# Side-chain replacements in a minibinder against a Paenibacillus nuclease-related domain

The target is a nuclease-related domain-containing protein from Paenibacillus.

Target sequence: MQPIIWASVALTLIYLIYKLFRRGKSSAAKAAGNEGERNTAHQLKFIGSEYKVLNSRHVQAGGSSQEFDHIVVGPNGVFHIDSKNWSGEIRFTEQGLERSKEGHKGDPTAQLYRHEFVLKELLREHKQQADIVGVICFTNPDSHIVGKSPAFATVKLDRLAHFIKTYKPKKTLSPQQVAAIAKLILEHGRSSK

Starting binder sequence: QEEEREILRALKKVYRTFLRMASKIKKYDDDEEDDFYRFMFKMLMIYLYEFEDLLEFFEEILQ

Computed backbone of the complex, before any changes:
Amino acid sequence: MQPIIWASVALTLIYLIYKLFRRGKSSAAKAAGNEGERNTAHQLKFIGSEYKVLNSRHVQAGGSSQEFDHIVVGPNGVFHIDSKNWSGEIRFTEQGLERSKEGHKGDPTAQLYRHEFVLKELLREHKQQADIVGVICFTNPDSHIVGKSPAFATVKLDRLAHFIKTYKPKKTLSPQQVAAIAKLILEHGRSSK
Amino acid sequence: QEEEREILRALKKVYRTFLRMASKIKKYDDDEEDDFYRFMFKMLMIYLYEFEDLLEFFEEILQ
């Protein structure tokens, strides 16, 4: 029997056990993430009354359900924002995302691709047309961003509202369209808090 | 443990490949209303989700 076969079986069993226990994930990592989300939600309060801000939402469409940190609907589009409270250098390379302070762990853009898919499907299923804009918001003041995501905007927390308000859309939405899309998102989701 | 590290390296390579494909497929789905690219985008999102879980698992056991 090849040692690789035994190692693969053992790893599969350990992974299944880990997945069962993962629901009790470390609260330190969750607390740091929650702080970043709160800081972003606070900044979004100042974005303006023409925007509808939806924080901490589960949204279901296209056979997928995803948890969104923040969704902002305004005259210039639908913004989905993922907050990352990471410190140190964050480098976007051809080989993926690199972080100086921690080992590589899932690219944050992967989550935004999933979020983008869910929002696209929701709007398509209900015949709504809007710019859908993915944003990675780095909330830690000690973060330093190098390079560019190939698909999504990357901003520091203090620049988030400015980025949203100055985004030039392909299609401008009326206040009625903004309200309709925000309602649609609420109807096909729920608060995750 | 040596074998576990080889598996992790291979999974990261596959994961990075899927991210590169996702960027291209998102662009085509944005530019064209085509059922093929819509389906491909859906499948990639499912695979990326499972690979993230698997990568997190391997990284935690190898700390």

All structures and binding effects described here are computed, and confirming them would take experiments.

## The binder's loop and flanking helices

E33D, in the binder's loop, leaves predicted affinity essentially unchanged. The replacement shortens an acidic side chain and keeps its charge. Neither the starting design nor the mutant settles into a reliable pose, so there are no contacts to compare, and the starting design remains the current lead.

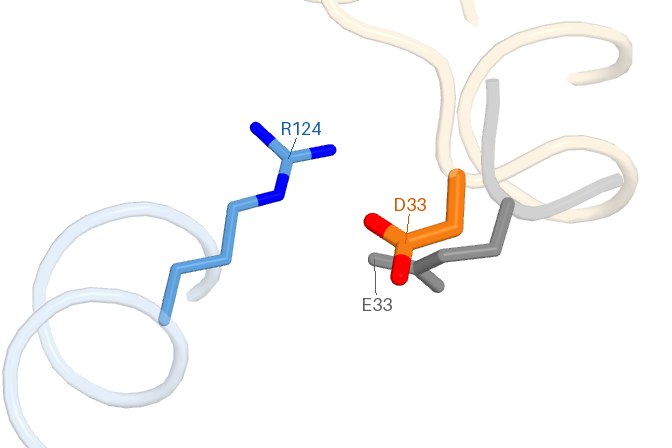
Binder replacement E33D near target R124, with the old side chain in gray, the new one in orange and target residues in blue. Here and below, any dashes link polar atoms that lie close in one sampled model; a bond that most other predictions lack is treated as absent in the text.

The double mutant K26Y/F41V is predicted to bind more weakly and is dropped. It trades a positive charge in helix 1 for an aromatic ring, and a ring in helix 2 for a small branched side chain. With the pose still uncertain, the loss cannot be traced to either replacement.

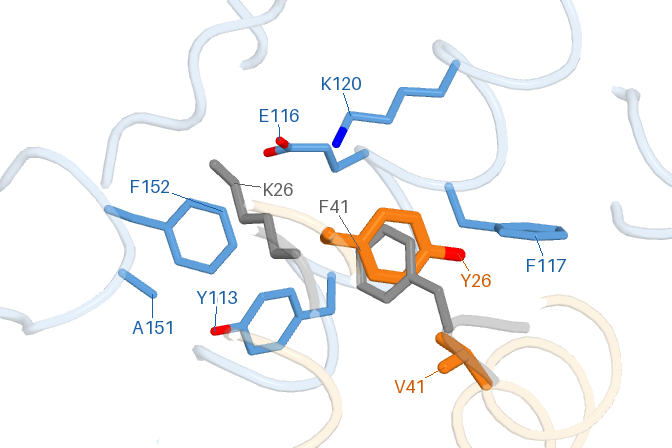
K26Y and F41V with target Y113, E116, F117, K120, A151 and F152.

K12D makes no appreciable difference to predicted binding and is not kept. Reversing this charge in helix 1 leaves the binder's placement unresolved.

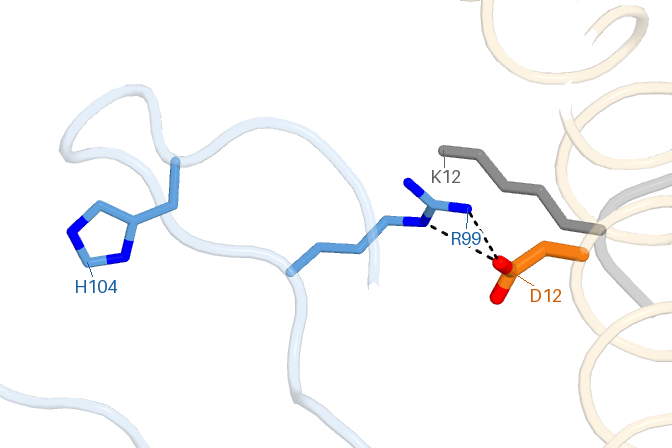
K12D with target R99 and H104.

D29Y and E33R together leave predicted affinity about where it was. In the mutant, Y29 of helix 1 rests against target F117 and K120 and hydrogen-bonds to E121, while R33 finds no lasting partner. These contacts bring no net predicted gain, and the starting design stays the current lead.

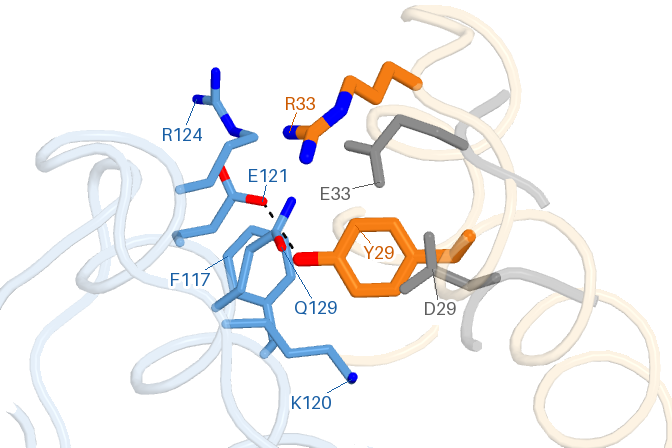
D29Y and E33R with target F117, K120, E121, R124 and Q129.

## The surface around target Y113 and F117

S23L is predicted to strengthen binding and becomes the current lead. Where the serine version has no dependable pose, L23 in helix 1 packs against target P150 and A151, and its backbone hydrogen-bonds to target Y113. Leucine offers these nonpolar residues a greasy surface that serine lacks, which plausibly helps seat the helix.

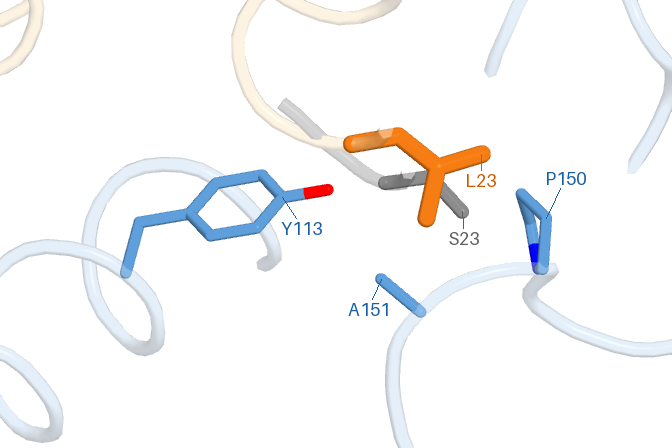
S23L with target Y113, P150 and A151.

Combining Y15F with K42L causes a large predicted loss. In the current lead, binder Y15 in helix 1 only grazes target D107 and A110, while K42 in helix 2 hydrogen-bonds to the backbone of target G62 and lies against F117. The mutant removes a polar group at each position and no longer docks convincingly. It is discarded, with the share of each replacement unresolved.

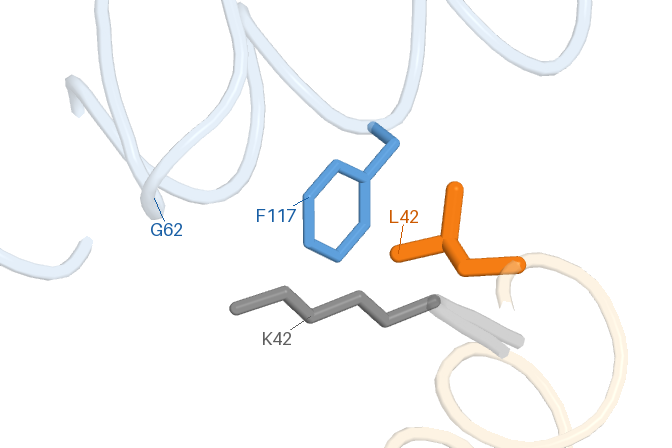
K42L, laid onto the earlier design's pose, with target G62 and F117.

Predicted affinity is higher with K26R, which is carried forward. The lysine in helix 1 packs against target Y113 and F152 and forms a salt bridge with E116. Arginine keeps that bridge, packs against E116 and A151 instead, and adds a hydrogen bond to the A151 backbone. Its broad guanidinium group can serve an acid and a backbone carbonyl at once, a likely source of the gain.

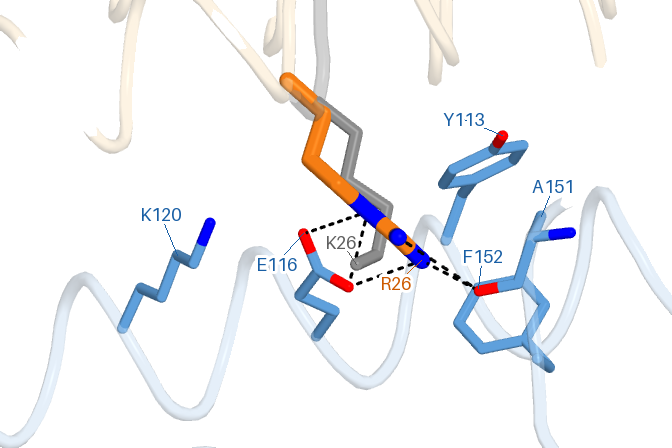
K26R with target Y113, E116, K120, A151 and F152.

The E33D/M45G mutant is expected to be a stronger binder and takes over as the current lead. Position 33 makes no persistent target contact in either form. In helix 2, M45 packs against target Y113 and R114, whereas glycine hardly reaches them. Binder R26 now packs against target Y113 and F152, but binder D30 sits near the like-charged target E116, and backbone hydrogen bonds from L23 to target Y113 and from E50 to target Y15 disappear.

Removing the methionine may let the helices settle differently. However, M45G is not tested alone, and E33D was neutral only in a design without a defined pose, so the credit stays with the pair.

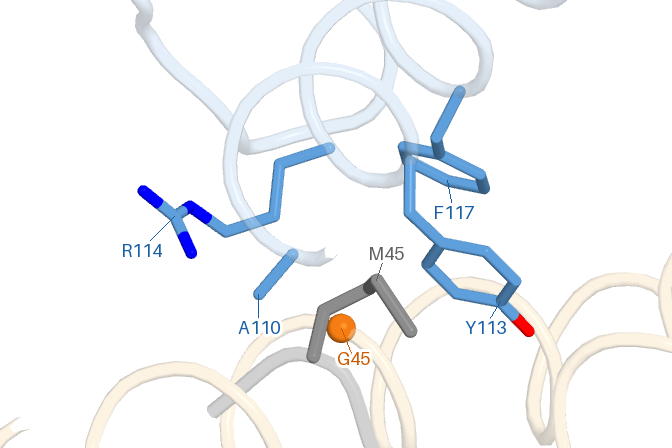
M45G with target A110, Y113, R114 and F117.

## Along the binder's helix 2

E4D with L48I is predicted to weaken binding, and neither is kept. E4 in helix 1 brushes target L11, a contact the shorter aspartate does not hold. L48 packs against target A110, while isoleucine makes only glancing contact with A110 and R114. Branching closer to the backbone may spoil the fit, although E4D could also contribute.

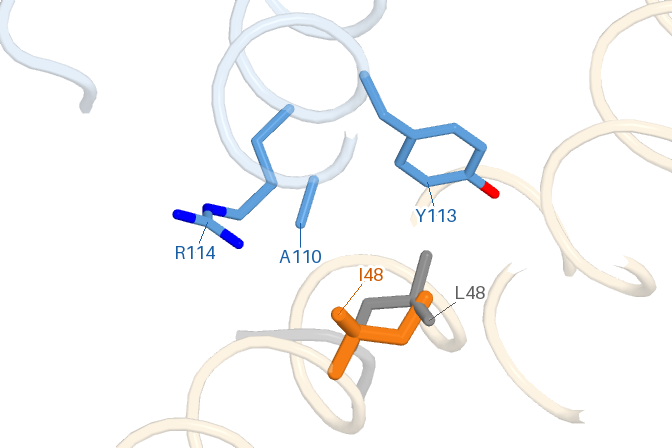
L48I with target A110, Y113 and R114.

R38K is about neutral for predicted binding, so arginine stays. Both side chains form a salt bridge with target E121. Lysine packs against target F117 in place of R124 and avoids the close approach to that residue's positive charge. Elsewhere, binder R16 gains contact with target E94, and binder E52 with target D107 and A110, without net benefit. The shared salt bridge may be what matters at position 38.

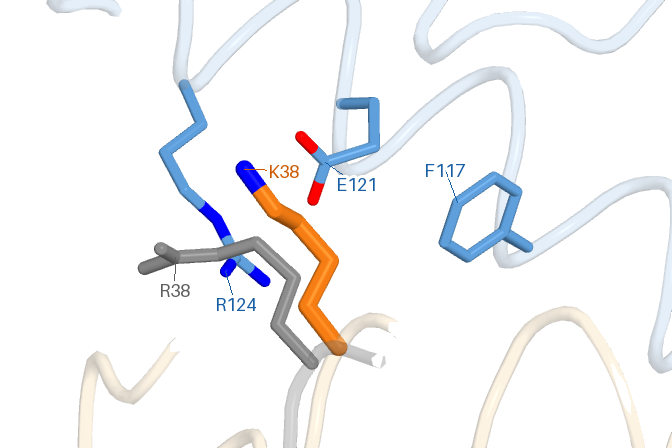
R38K with target F117, E121 and R124.

Predicted affinity is far lower for K42P, which is discarded. The lysine's hydrogen bond to the target G62 backbone and its packing against F117 give way to an uncertain pose. Proline can also distort a helix, but the earlier mutant containing helix-friendly L42 lost its pose too. Both results are consistent with a need for the lysine itself.

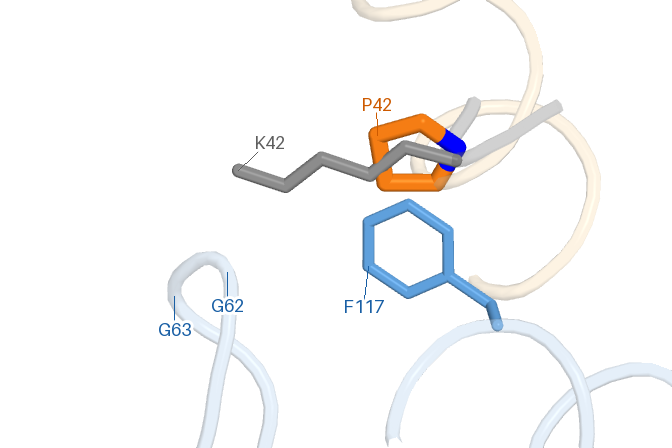
K42P with target G62, G63 and F117.

L55I gives a predicted gain and joins the current lead. Neither side chain holds a steady contact with the target, so local packing against it does not explain the result. The effect may be indirect: binder Y15 now packs against target D107, binder E52 hydrogen-bonds to the D107 backbone, and binder D53 forms a salt bridge with target K19.

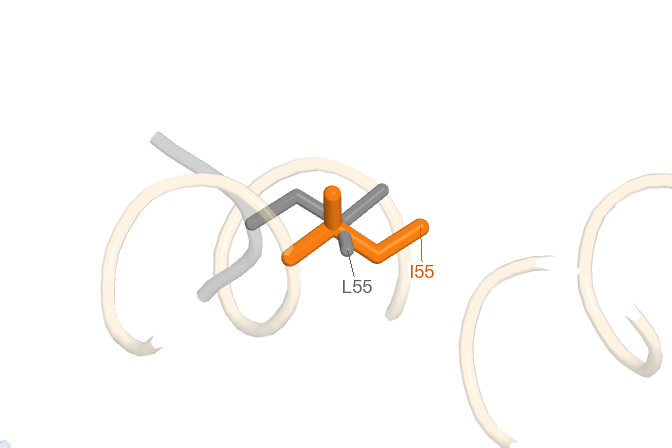
L55I, with no target residue near enough to be drawn.

## Polar contacts at target D107 and K19

On its own, Y15F is predicted to bind more weakly, and the binder keeps its tyrosine. In the current lead this residue packs against target D107 and hydrogen-bonds to it. Phenylalanine, lacking the hydroxyl, rests against target A110 instead. Binder R16 and L19 gain contacts with target Q95 and T109, but hydrogen bonds from binder R26 to target A151 and from binder E59 to target H104 are lost. The hydroxyl appears to help position helix 1.

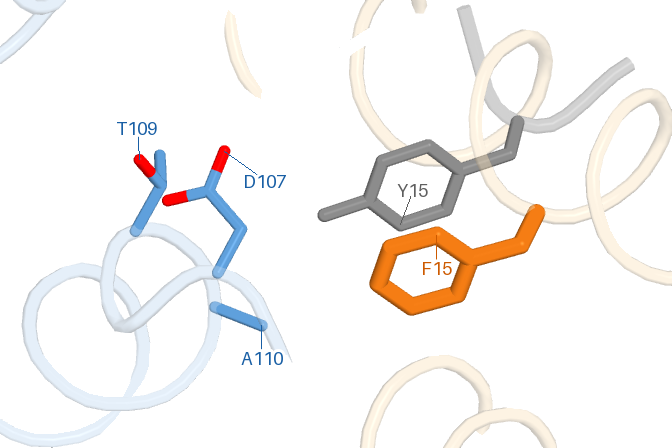
Binder Y15F with target D107, T109 and A110.

E50Q lowers predicted affinity and is set aside. The glutamate in helix 2 forms a salt bridge with target K19, whereas neutral glutamine simply packs against target Y15. Binder Y47 and D53 pick up contacts with target S8 and Y18, but binder L54 and F57 lose their packing on target Y15, and F57 also leaves I14. The charge pair probably helps hold these hydrophobic residues against the target helix.

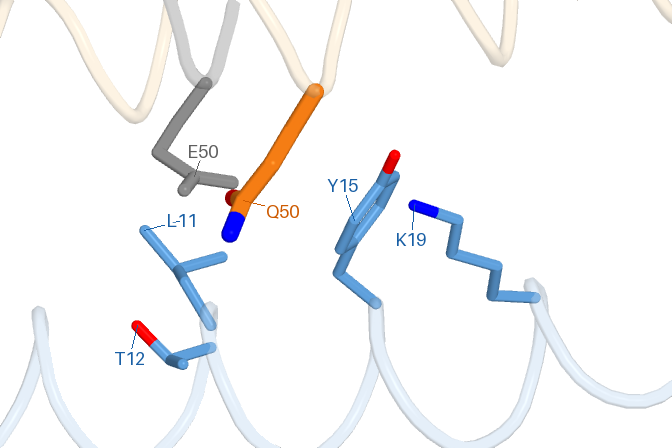
E50Q with target L11, T12, Y15 and K19.

The E52N mutant is predicted to bind more tightly and becomes the current lead. Like glutamate, asparagine packs against target G106 and D107 and hydrogen-bonds to the D107 backbone. It adds a hydrogen bond to target R99 and packing against A110. A neutral amide can both donate and accept hydrogen bonds, and plausibly suits a site beside acidic D107 better than another acid does. Further along helix 2, E56 gains contact with target K105 and E60 with target Y18, while E59 lets go of target H104.

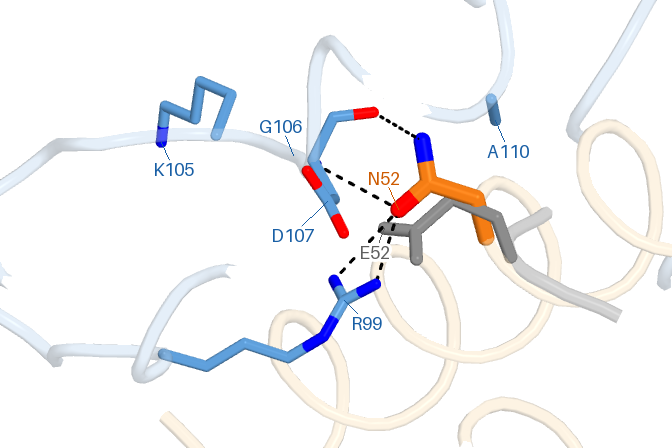
E52N with target R99, K105, G106, D107 and A110.

## Helix 1 beside target K120

D30I brings a predicted loss and is not retained. The aspartate lies near the like-charged target E116 but also forms a salt bridge with K120, while isoleucine keeps no stable contact. The mutant also loses binder A22's backbone hydrogen bond to target Y113, binder D29's salt bridge with target R124, and binder R38's packing against target E121. The attraction to K120 seems to outweigh the nearby repulsion.

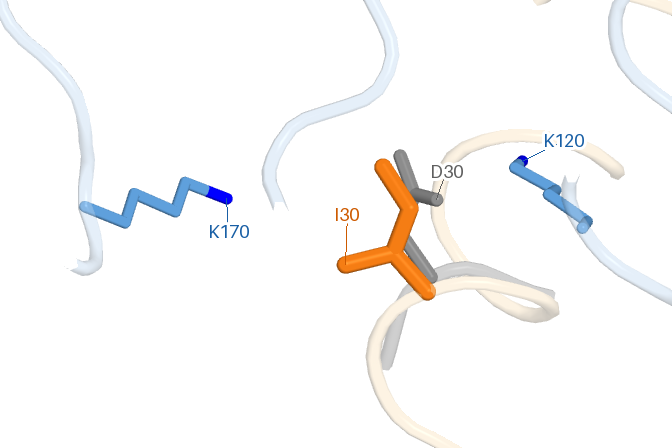
D30I with target K120 and K170.

## The resulting interface

The best design overall carries S23L, K26R, E33D, M45G, E52N and L55I. Its predicted affinity is far higher than that of the starting design, and its interface is modelled with confidence.

Final binder sequence: QEEEREILRALKKVYRTFLRMALKIRKYDDDEDDDFYRFMFKMLGIYLYEFNDLIEFFEEILQ

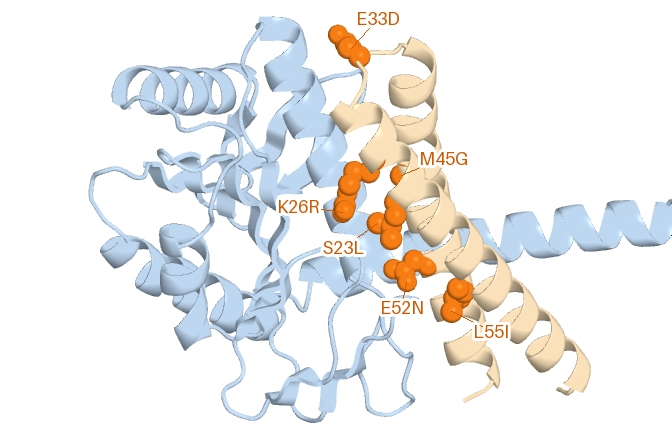
The whole final complex, with the target in pale blue, the binder in pale orange and side chains that differ from the start as orange spheres.

On binder helix 1, the predictions favor a nonpolar side chain at 23 against target P150 and A151, and arginine at 26 to engage target E116 and the A151 backbone. They also favor tyrosine at 15 for its hydrogen bond to target D107, and an acid at 30 facing target K120.

On helix 2, they favor lysine at 42 reaching the target G62 backbone, an acid at 50 opposite target K19, and a neutral amide at 52 between target R99 and D107. Either arginine or lysine serves at 38, opposite target E121. Isoleucine is preferred at 55, where it touches target R99 in the final model, and glycine at 45 is supported only together with D33.

The modelled packing also involves binder F41 against target Y113 and F117, binder L48 against target A110 and Y113, and binder L54 and F57 against target Y15, although no mutant isolates their contributions. The predictions argue against proline at 42, removing the hydroxyl at 15, and neutralizing the acids at 30 or 50. More tentatively, they discourage valine at 41, leucine at 42 and isoleucine at 48, each seen only in a double mutant.